# Mutations in a minibinder against an ArsR family regulator

The target was a putative ArsR family transcriptional regulator from Alphaproteobacteria.

Target sequence: MTAVPRPIVGDTPSPALNGAEAVAALAALGNPTRLHAFRLIVGAAGDGVNVGTLQAMLDTPASTLNHHLNTLVRAGLVRQHRHGREILNLVEAPRVAALAQFLQALTPAADHRFGNLPQD

Starting binder sequence: SEREEFERLKRELADAIESGDPRRMTEAERRLEEFLRRVTGDPEEAKILASIYFIIAYGRVLEARQ

The two are predicted to dock like this:
């Protein structure tokens, strides 16, 4: 019995997520400040965003932000890359795409729930 | 109608993500969350669903870039 999914090691992306991996990724996004940080990193696309810029935009203490970023990194949603004297945060696009595919497979019920409302 | 509003809000969210503008993304997600709060009557469920649709929309943008 394999109780815990194996985390991705290095730069090898997971092509699909199982349920346990998806739950872990969603748990990582289940904090409002952490989700806001993730959205800012999404907006930076391939350029990434350094910790100082994130801190200024989120108006949060550095230690709190670092904890949130570490949580996102451990979940495989964000990677950190040293660029000169900065650490840039970037989205792990393959992991997020896999999460999106997992969620799309589950959301027909949610879309059905709203799509079945009567039209006037 | 509510269905038409939902589809519009999801489309606006995808457009905001594609633009890369954090202010547009935040506003689009807020509008979607507000809509979901109205239709579900549950603020916590609305937050979760808005996050899910954000991830789905972002996934579609990533796939389109392939």
């Amino acid at each position: 019995m394999t109780a815990v999914p194996r985390p991705i090691v290095g730069d090898t992306p997971s092509p699909a997520l199982n349920g346990a991996e998806a739950v872990a990724a969603l748990a990582a996004l289940g904090n409002p400040t952490r989700l806001h940080a993730f959205r800012l990193i999404v907006g930076a696309a391939g350029d990434g965003v350094n910790v100082g810029t994130l801190q200024a935009m989120l108006d949060t203490p550095a230690s709190t932000l670092n904890h949130h970023l570490n949580t996102l990194v451990r979940a495989g949603l964000v990677r950190q890359h040293r660029h000169g004297r900065e650490i840039l945060n970037l989205v792990e696009a393959p992991r997020v795409a896999a999460l999106a595919q997992f969620l799309q497979a589950l959301t027909p019920a949610a879309d059905h729930r709203f799509g079945n409302l009567p039209q006037d | 109608s509510e269905r038409e509003e939902f589809e519009r809000l999801k489309r606006e969210l995808a457009d905001a993500i594609e633009s890369g503008d954090p202010r547009r993304m935040t506003e689009a997600e807020r509008r979607l969350e507000e809509f979901l709060r109205r239709v579900t009557g549950d603020p916590e469920e609305a937050k979760i669903l808005a996050s899910i649709y954000f991830i789905i929309a972002y996934g579609r943008v990533l796939e389109a870039r392939q």

All structures and binding changes were predicted computationally, and none was confirmed by measurement.

## Round 1: I55V and E63A

Binder Ile55 packed against target Leu29, Phe38, Leu99, Ala100 and Leu103, and binder Glu63 hydrogen-bonded to target Gln101. Together, I55V and E63A seemed inconsequential for predicted binding, and the starting sequence remained the working design. Val55 no longer reached Leu29 or Phe38 and Ala63 made no steady contact, while binder Val39 gained target Leu117.

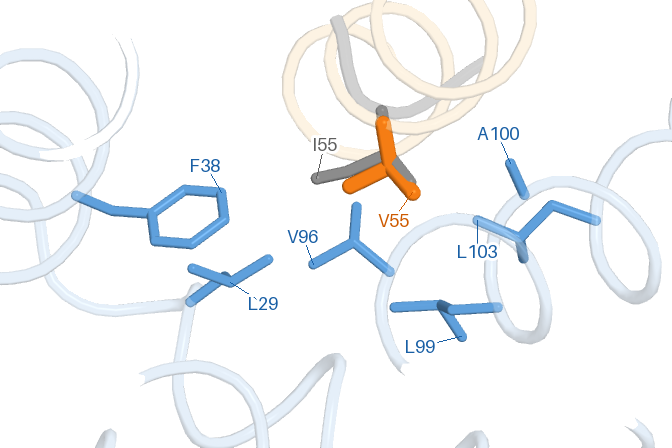
I55V near target Leu29, Phe38, Leu99 and Leu103, with the old side chain gray, the new one orange and target residues blue. In every panel, a dashed line is a polar contact in that particular model; the text follows the consensus of the predictions, so the two can differ.

## Round 2: Y53H

Binder Tyr53 packed against and hydrogen-bonded to target Asp111. Predicted binding of the Y53H variant was severely impaired, and it was dropped. No reliable complex emerged, so any role of the Asp111 contact remained uncertain.

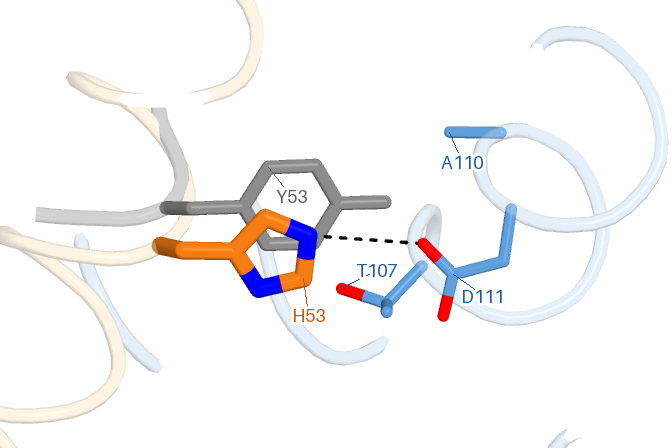
Y53H near target Thr107, Ala110 and Asp111.

## Round 3: G59A

Binder Gly59, in helix 3, grazed target Ala100. For G59A, the model expected binding to fall sharply, and glycine stayed. The variant could not be placed with confidence, and the contacts did not explain why.

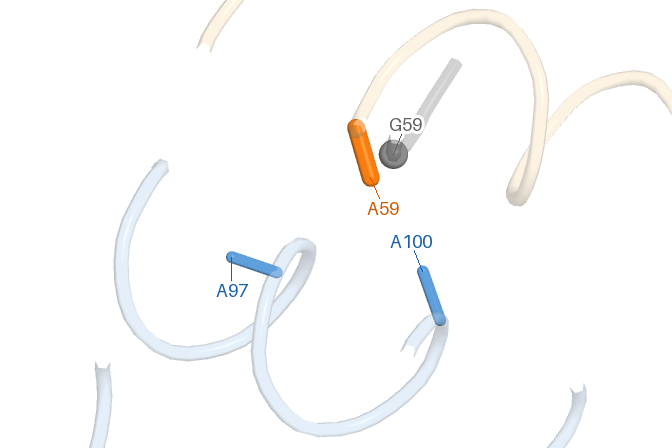
G59A near target Ala97 and Ala100.

## Round 4: E45L, Y53H and Y58A

Binder Glu45 formed a salt bridge with target Arg113, binder Tyr53 engaged target Asp111, and binder Tyr58 lay against target Val42, Val91 and Val96. Versus the working design, the triple variant was predicted to be the stronger binder, and it took over.

Leu45 and His53 made no steady contacts, and Ala58 only brushed Val42 and Val96. In binder helix 2, Pro22 gained target Met57, Met25 traded target Val42 for Arg39 and Gly43, and Leu36 and Thr40 left target Phe114. Removing the bulky Tyr58 may have let the binder settle differently, but no single mutation could be credited.

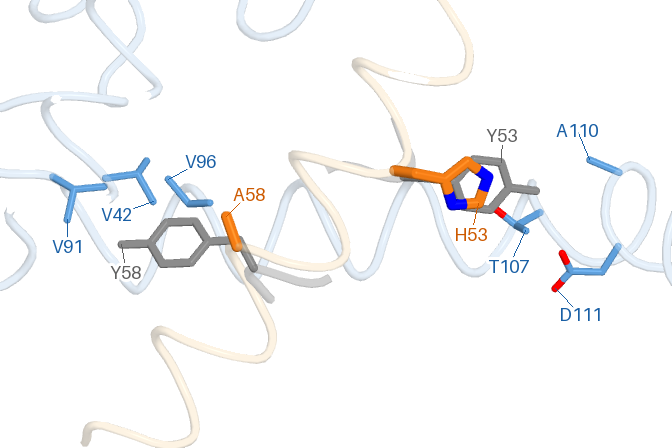
Y58A and Y53H with target Val42, Val91, Val96 and Asp111.

## Round 5: R3Q, L36M and A58E

Binder Arg3 hydrogen-bonded to the backbone of target Gly115, binder Leu36 had no steady partner, and binder Ala58 lightly touched target Val42 and Val96. With R3Q, L36M and A58E, predicted affinity worsened greatly, and the set was discarded. No dependable pose resulted. A carboxylate beside the valines may have been costly, although A58E was not tested alone.

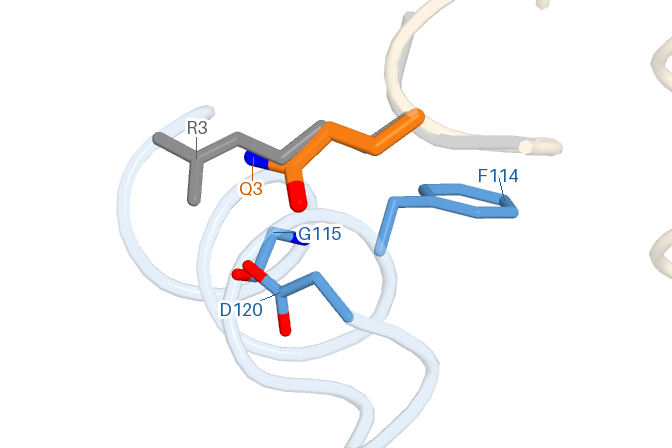
R3Q, laid onto the earlier design's pose, near target Phe114, Gly115 and Asp120.

## Round 6: G59E

Binder Gly59 now skimmed target Val96, Ala97 and Ala100. G59E appeared highly unfavorable to predicted binding and was not kept. The model found no convincing arrangement, plausibly because this close, nonpolar surface could not accommodate a long, charged side chain.

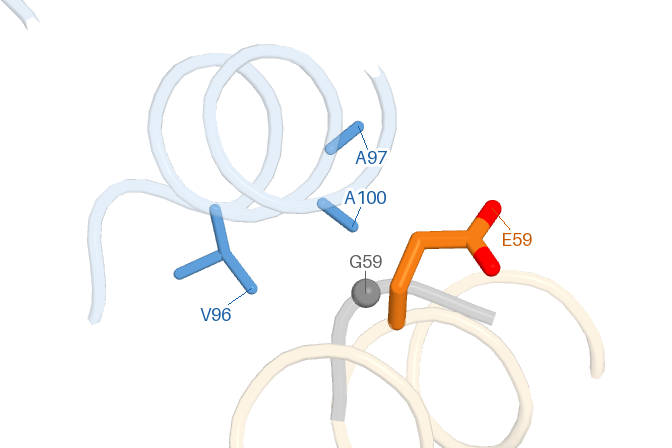
G59E near target Val96, Ala97 and Ala100.

## Round 7: I55V

Binder Ile55 rested on target Leu29, Leu99, Ala100 and Leu103. Modelled binding of the I55V variant was essentially unchanged, and isoleucine was retained. Valine lost Leu29 but kept the rest, suggesting that a slightly smaller branched hydrophobic side chain sufficed.

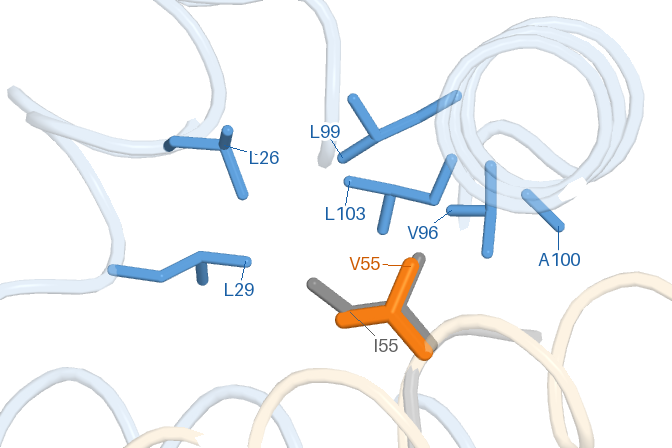
I55V among target Leu29, Leu99, Ala100 and Leu103.

## Round 8: R60M and R65D

Binder Arg60 had marginal contact with target Gln104, as did binder Arg65 with target Val42 and Ala45. For R60M with R65D, the model expected binding to hold, and neither was adopted. Met60 still brushed Gln104, while Asp65 had no steady partner. Both positive charges seemed dispensable here.

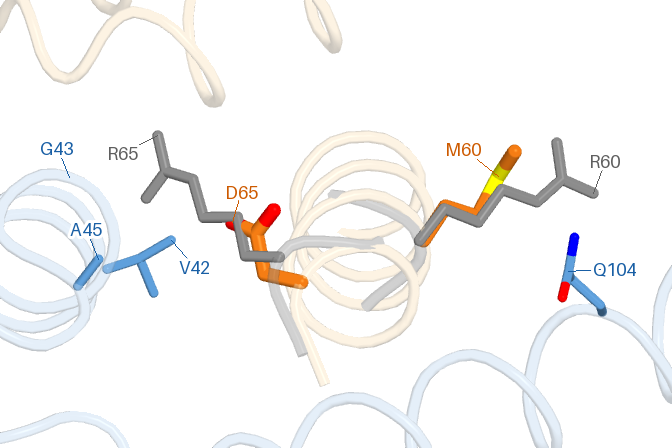
R60M and R65D with target Val42, Gly43, Ala45 and Gln104.

## Round 9: F6H, M25F and R65W

Binder Phe6 had no steady contact, binder Met25 packed against target Arg39 and Gly43, and binder Arg65 grazed target Val42 and Ala45. Versus the working design, the triple variant was predicted to be a much weaker binder and was set aside. Its placement was unreliable. A rigid ring at position 25 may have crowded the target helix, but the other mutations could also have been responsible.

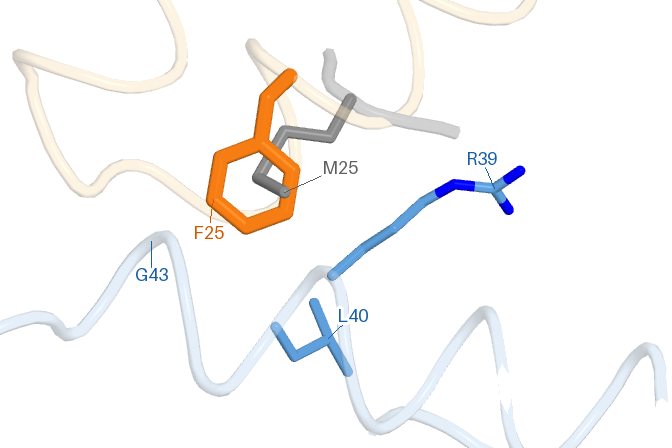
M25F near target Arg39, Leu40 and Gly43.

## Round 10: I17Q

Binder Ile17, in helix 1, lightly touched target Val42 and Gly43. With I17Q, computed affinity worsened markedly, and the mutation was rejected. No trustworthy complex was obtained. Such slight contacts did not explain the loss, although isoleucine's shape may have supported the binder's own packing.

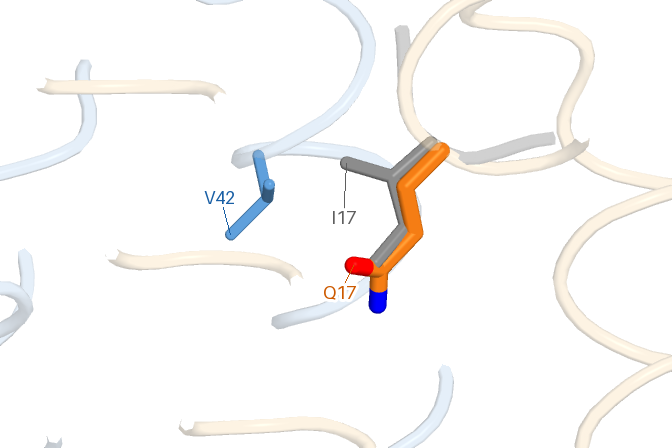
I17Q near target Val42.

## Round 11: F54Y

Binder Phe54 lay against target Phe38, Arg39 and Val42. F54Y seemed unfavorable to predicted binding, so phenylalanine stayed. Tyr54 kept Phe38 and Arg39 but lost Val42, and binder Glu63 left target Ala97. The added hydroxyl probably fitted poorly in this largely nonpolar site.

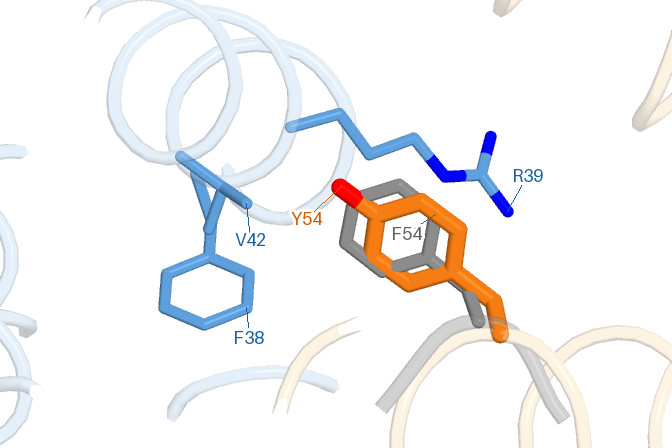
F54Y beside target Phe38, Arg39 and Val42.

## Round 12: S51L

Binder Ser51, in helix 3, only just reached target Leu35. Predicted binding of the S51L variant was improved, and it became the working design. Leu51 packed against Leu35, probably burying hydrophobic surface that the small, polar serine had left uncovered.

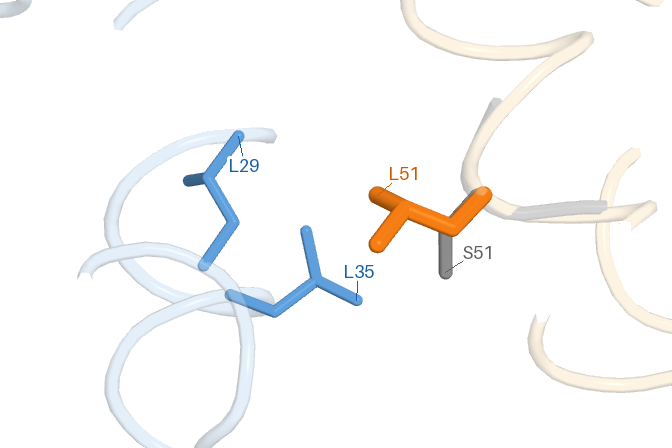
S51L near target Leu29 and Leu35.

## Round 13: F6L and F54Y

Binder Phe6 now packed against target Leu117 and Pro118, and binder Phe54 against target Phe38, Arg39 and Val42. For F6L with F54Y, the model expected binding to fall, and neither was carried forward. The pose shifted, Leu6 had no steady contact, Tyr54 again lost Val42, and binder Met25 left target Gly43. Given round 11, F54Y may have been enough to cause the decline.

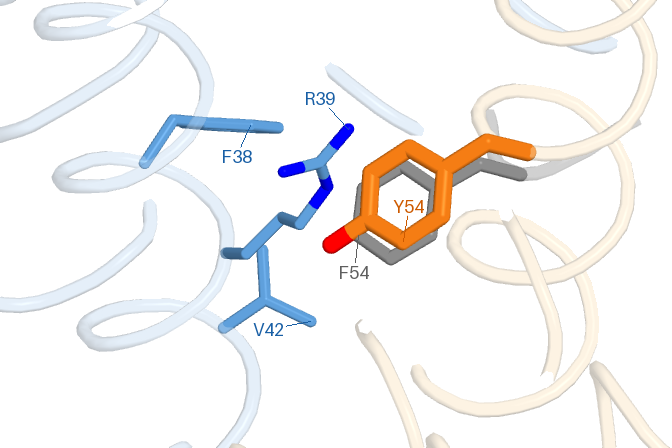
F54Y with target Phe38, Arg39 and Val42.

## Round 14: E18A and G59A

Binder Glu18 had no steady partner, and binder Gly59 skimmed target Val96, Ala97 and Ala100. Versus the working design, the E18A and G59A variant was predicted to be the stronger binder, and both mutations were kept.

Ala18 likewise had no steady partner, Ala59 packed against Val96, and binder Glu63 lost target Ala97 and its hydrogen bond to target Gln101. Alanine may have filled a small gap and steadied helix 3. The contrast with round 3 suggested that its fit depended on other changes, perhaps the removal of neighboring Tyr58, and a contribution from E18A could not be excluded.

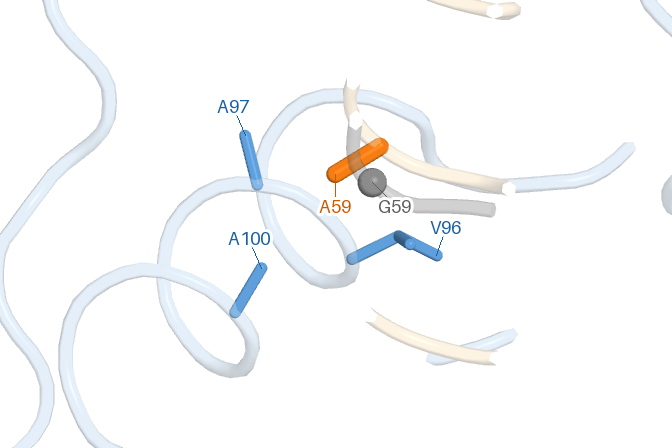
G59A beside target Val96, Ala97 and Ala100.

## Round 15: M25L and L62F

Binder Met25 contacted target Arg39 and Gly43, and binder Leu62 sat among target Ala45, Val91, Ala93 and Val96. With M25L and L62F, predicted affinity worsened, and the pair was dropped. Leu25 lost Gly43, and Phe62 traded Ala45 for target Val42. Binder Pro22 and Arg65 also left target Leu40 and Ala45, respectively. Either altered shape could have loosened the fit.

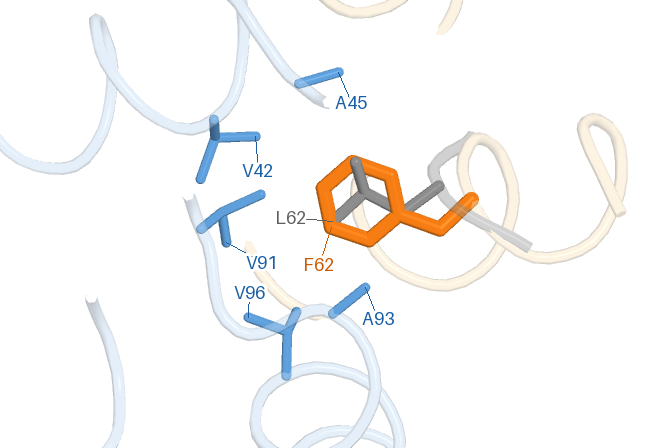
L62F among target Val42, Ala45, Val91, Ala93 and Val96.

## Round 16: G20K

Binder Gly20, in a loop, grazed target Gly43. G20K appeared strongly unfavorable to predicted binding and was discarded, even though Lys20 formed a salt bridge with target Asp47. The loop may have needed a backbone conformation that glycine adopts more easily.

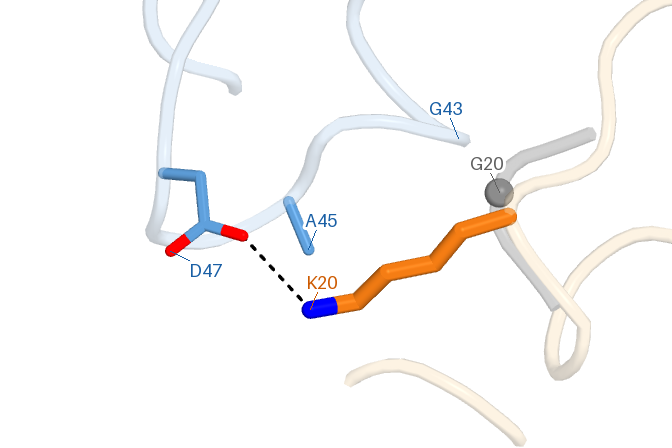
G20K near target Gly43, Ala45 and Asp47.

## Round 17: R60Q

Binder Arg60 made slight contact with target Gln104. Computed binding of the R60Q variant was about unchanged, and the working design stood. Gln60 had no steady contact, consistent with a peripheral position.

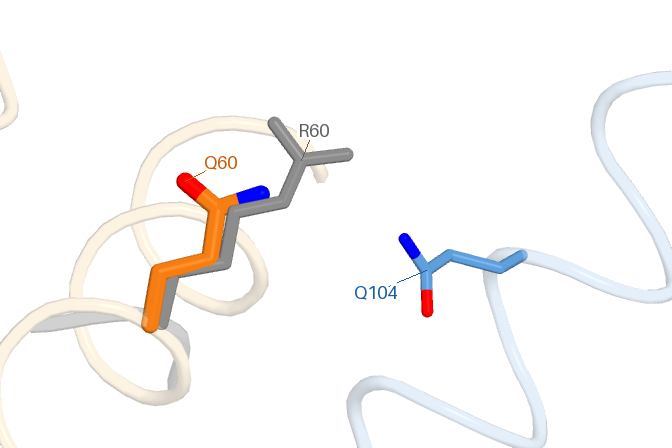
R60Q near target Gln104.

## Round 18: I17L

Binder Ile17 brushed target Val42 and Gly43. For I17L, the model expected binding to fall, and isoleucine remained. Leu17 brushed only Gly43. Elsewhere, binder Phe54 gained target Leu35, binder Leu62 gained target Val42, and binder Arg65 hydrogen-bonded to the Gly43 backbone, so lost contacts hardly explained the result. Alongside I17Q, it suggested that isoleucine's shape mattered as well as its hydrophobicity.

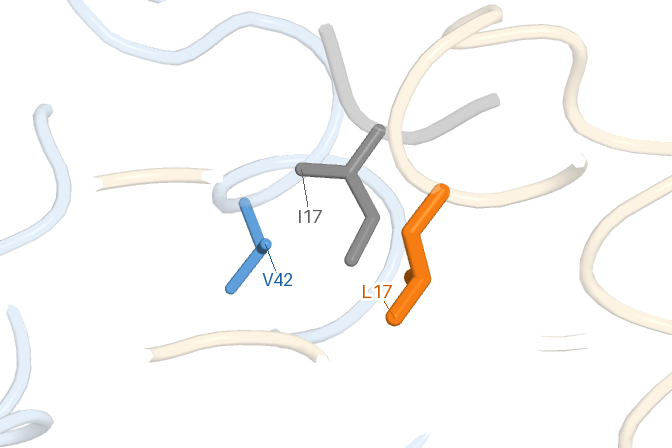
I17L near target Val42.

## The resulting design and the target's preferences

The best design came from round 14 and carried E18A, E45L, S51L, Y53H, Y58A and G59A. It was predicted to bind far better than the starting design, with a confidently modelled interface.

Final binder sequence: SEREEFERLKRELADAIASGDPRRMTEAERRLEEFLRRVTGDPELAKILALIHFIIAAARVLEARQ

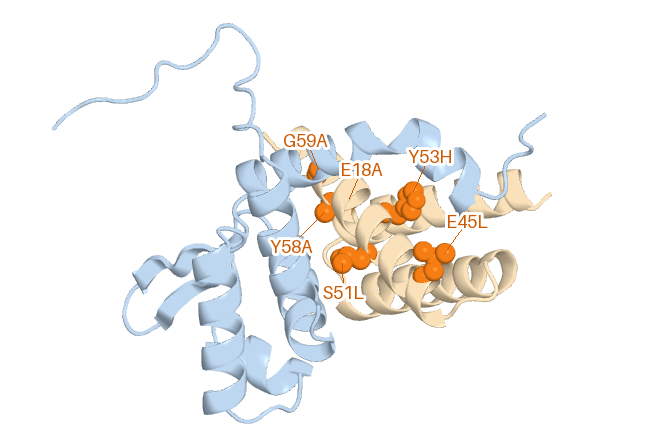
The final complex, with the target pale blue, the binder pale orange and side chains that differ from the start as orange spheres.

The predictions favored a mainly hydrophobic face on binder helix 3. Leu51 covered target Leu29 and Leu35, Phe54 lay on target Phe38, Arg39 and Val42, and Ile55, for which valine also served, met target Leu29, Leu99, Ala100 and Leu103. Binder Leu62 filled the patch around target Val91 and Val96, while Leu49, Ile52 and Ile56 reached target Phe114, Leu103 and Gln104, respectively. Small side chains at binder positions 58 and 59 were favored in combination with other mutations.

From binder helix 2, Pro22 packed against target Leu40 and Met57, and Met25 and Glu29 against target Arg39. The predictions also favored keeping binder Ile17 and Gly20 despite their slight contacts, whereas position 60 tolerated change. They argued against tyrosine at 54, glutamate at 59 and, less certainly, glutamate at 58 or replacement of Met25 and Leu62. Overall, close nonpolar fit appeared to matter more than salt bridges or hydrogen bonds.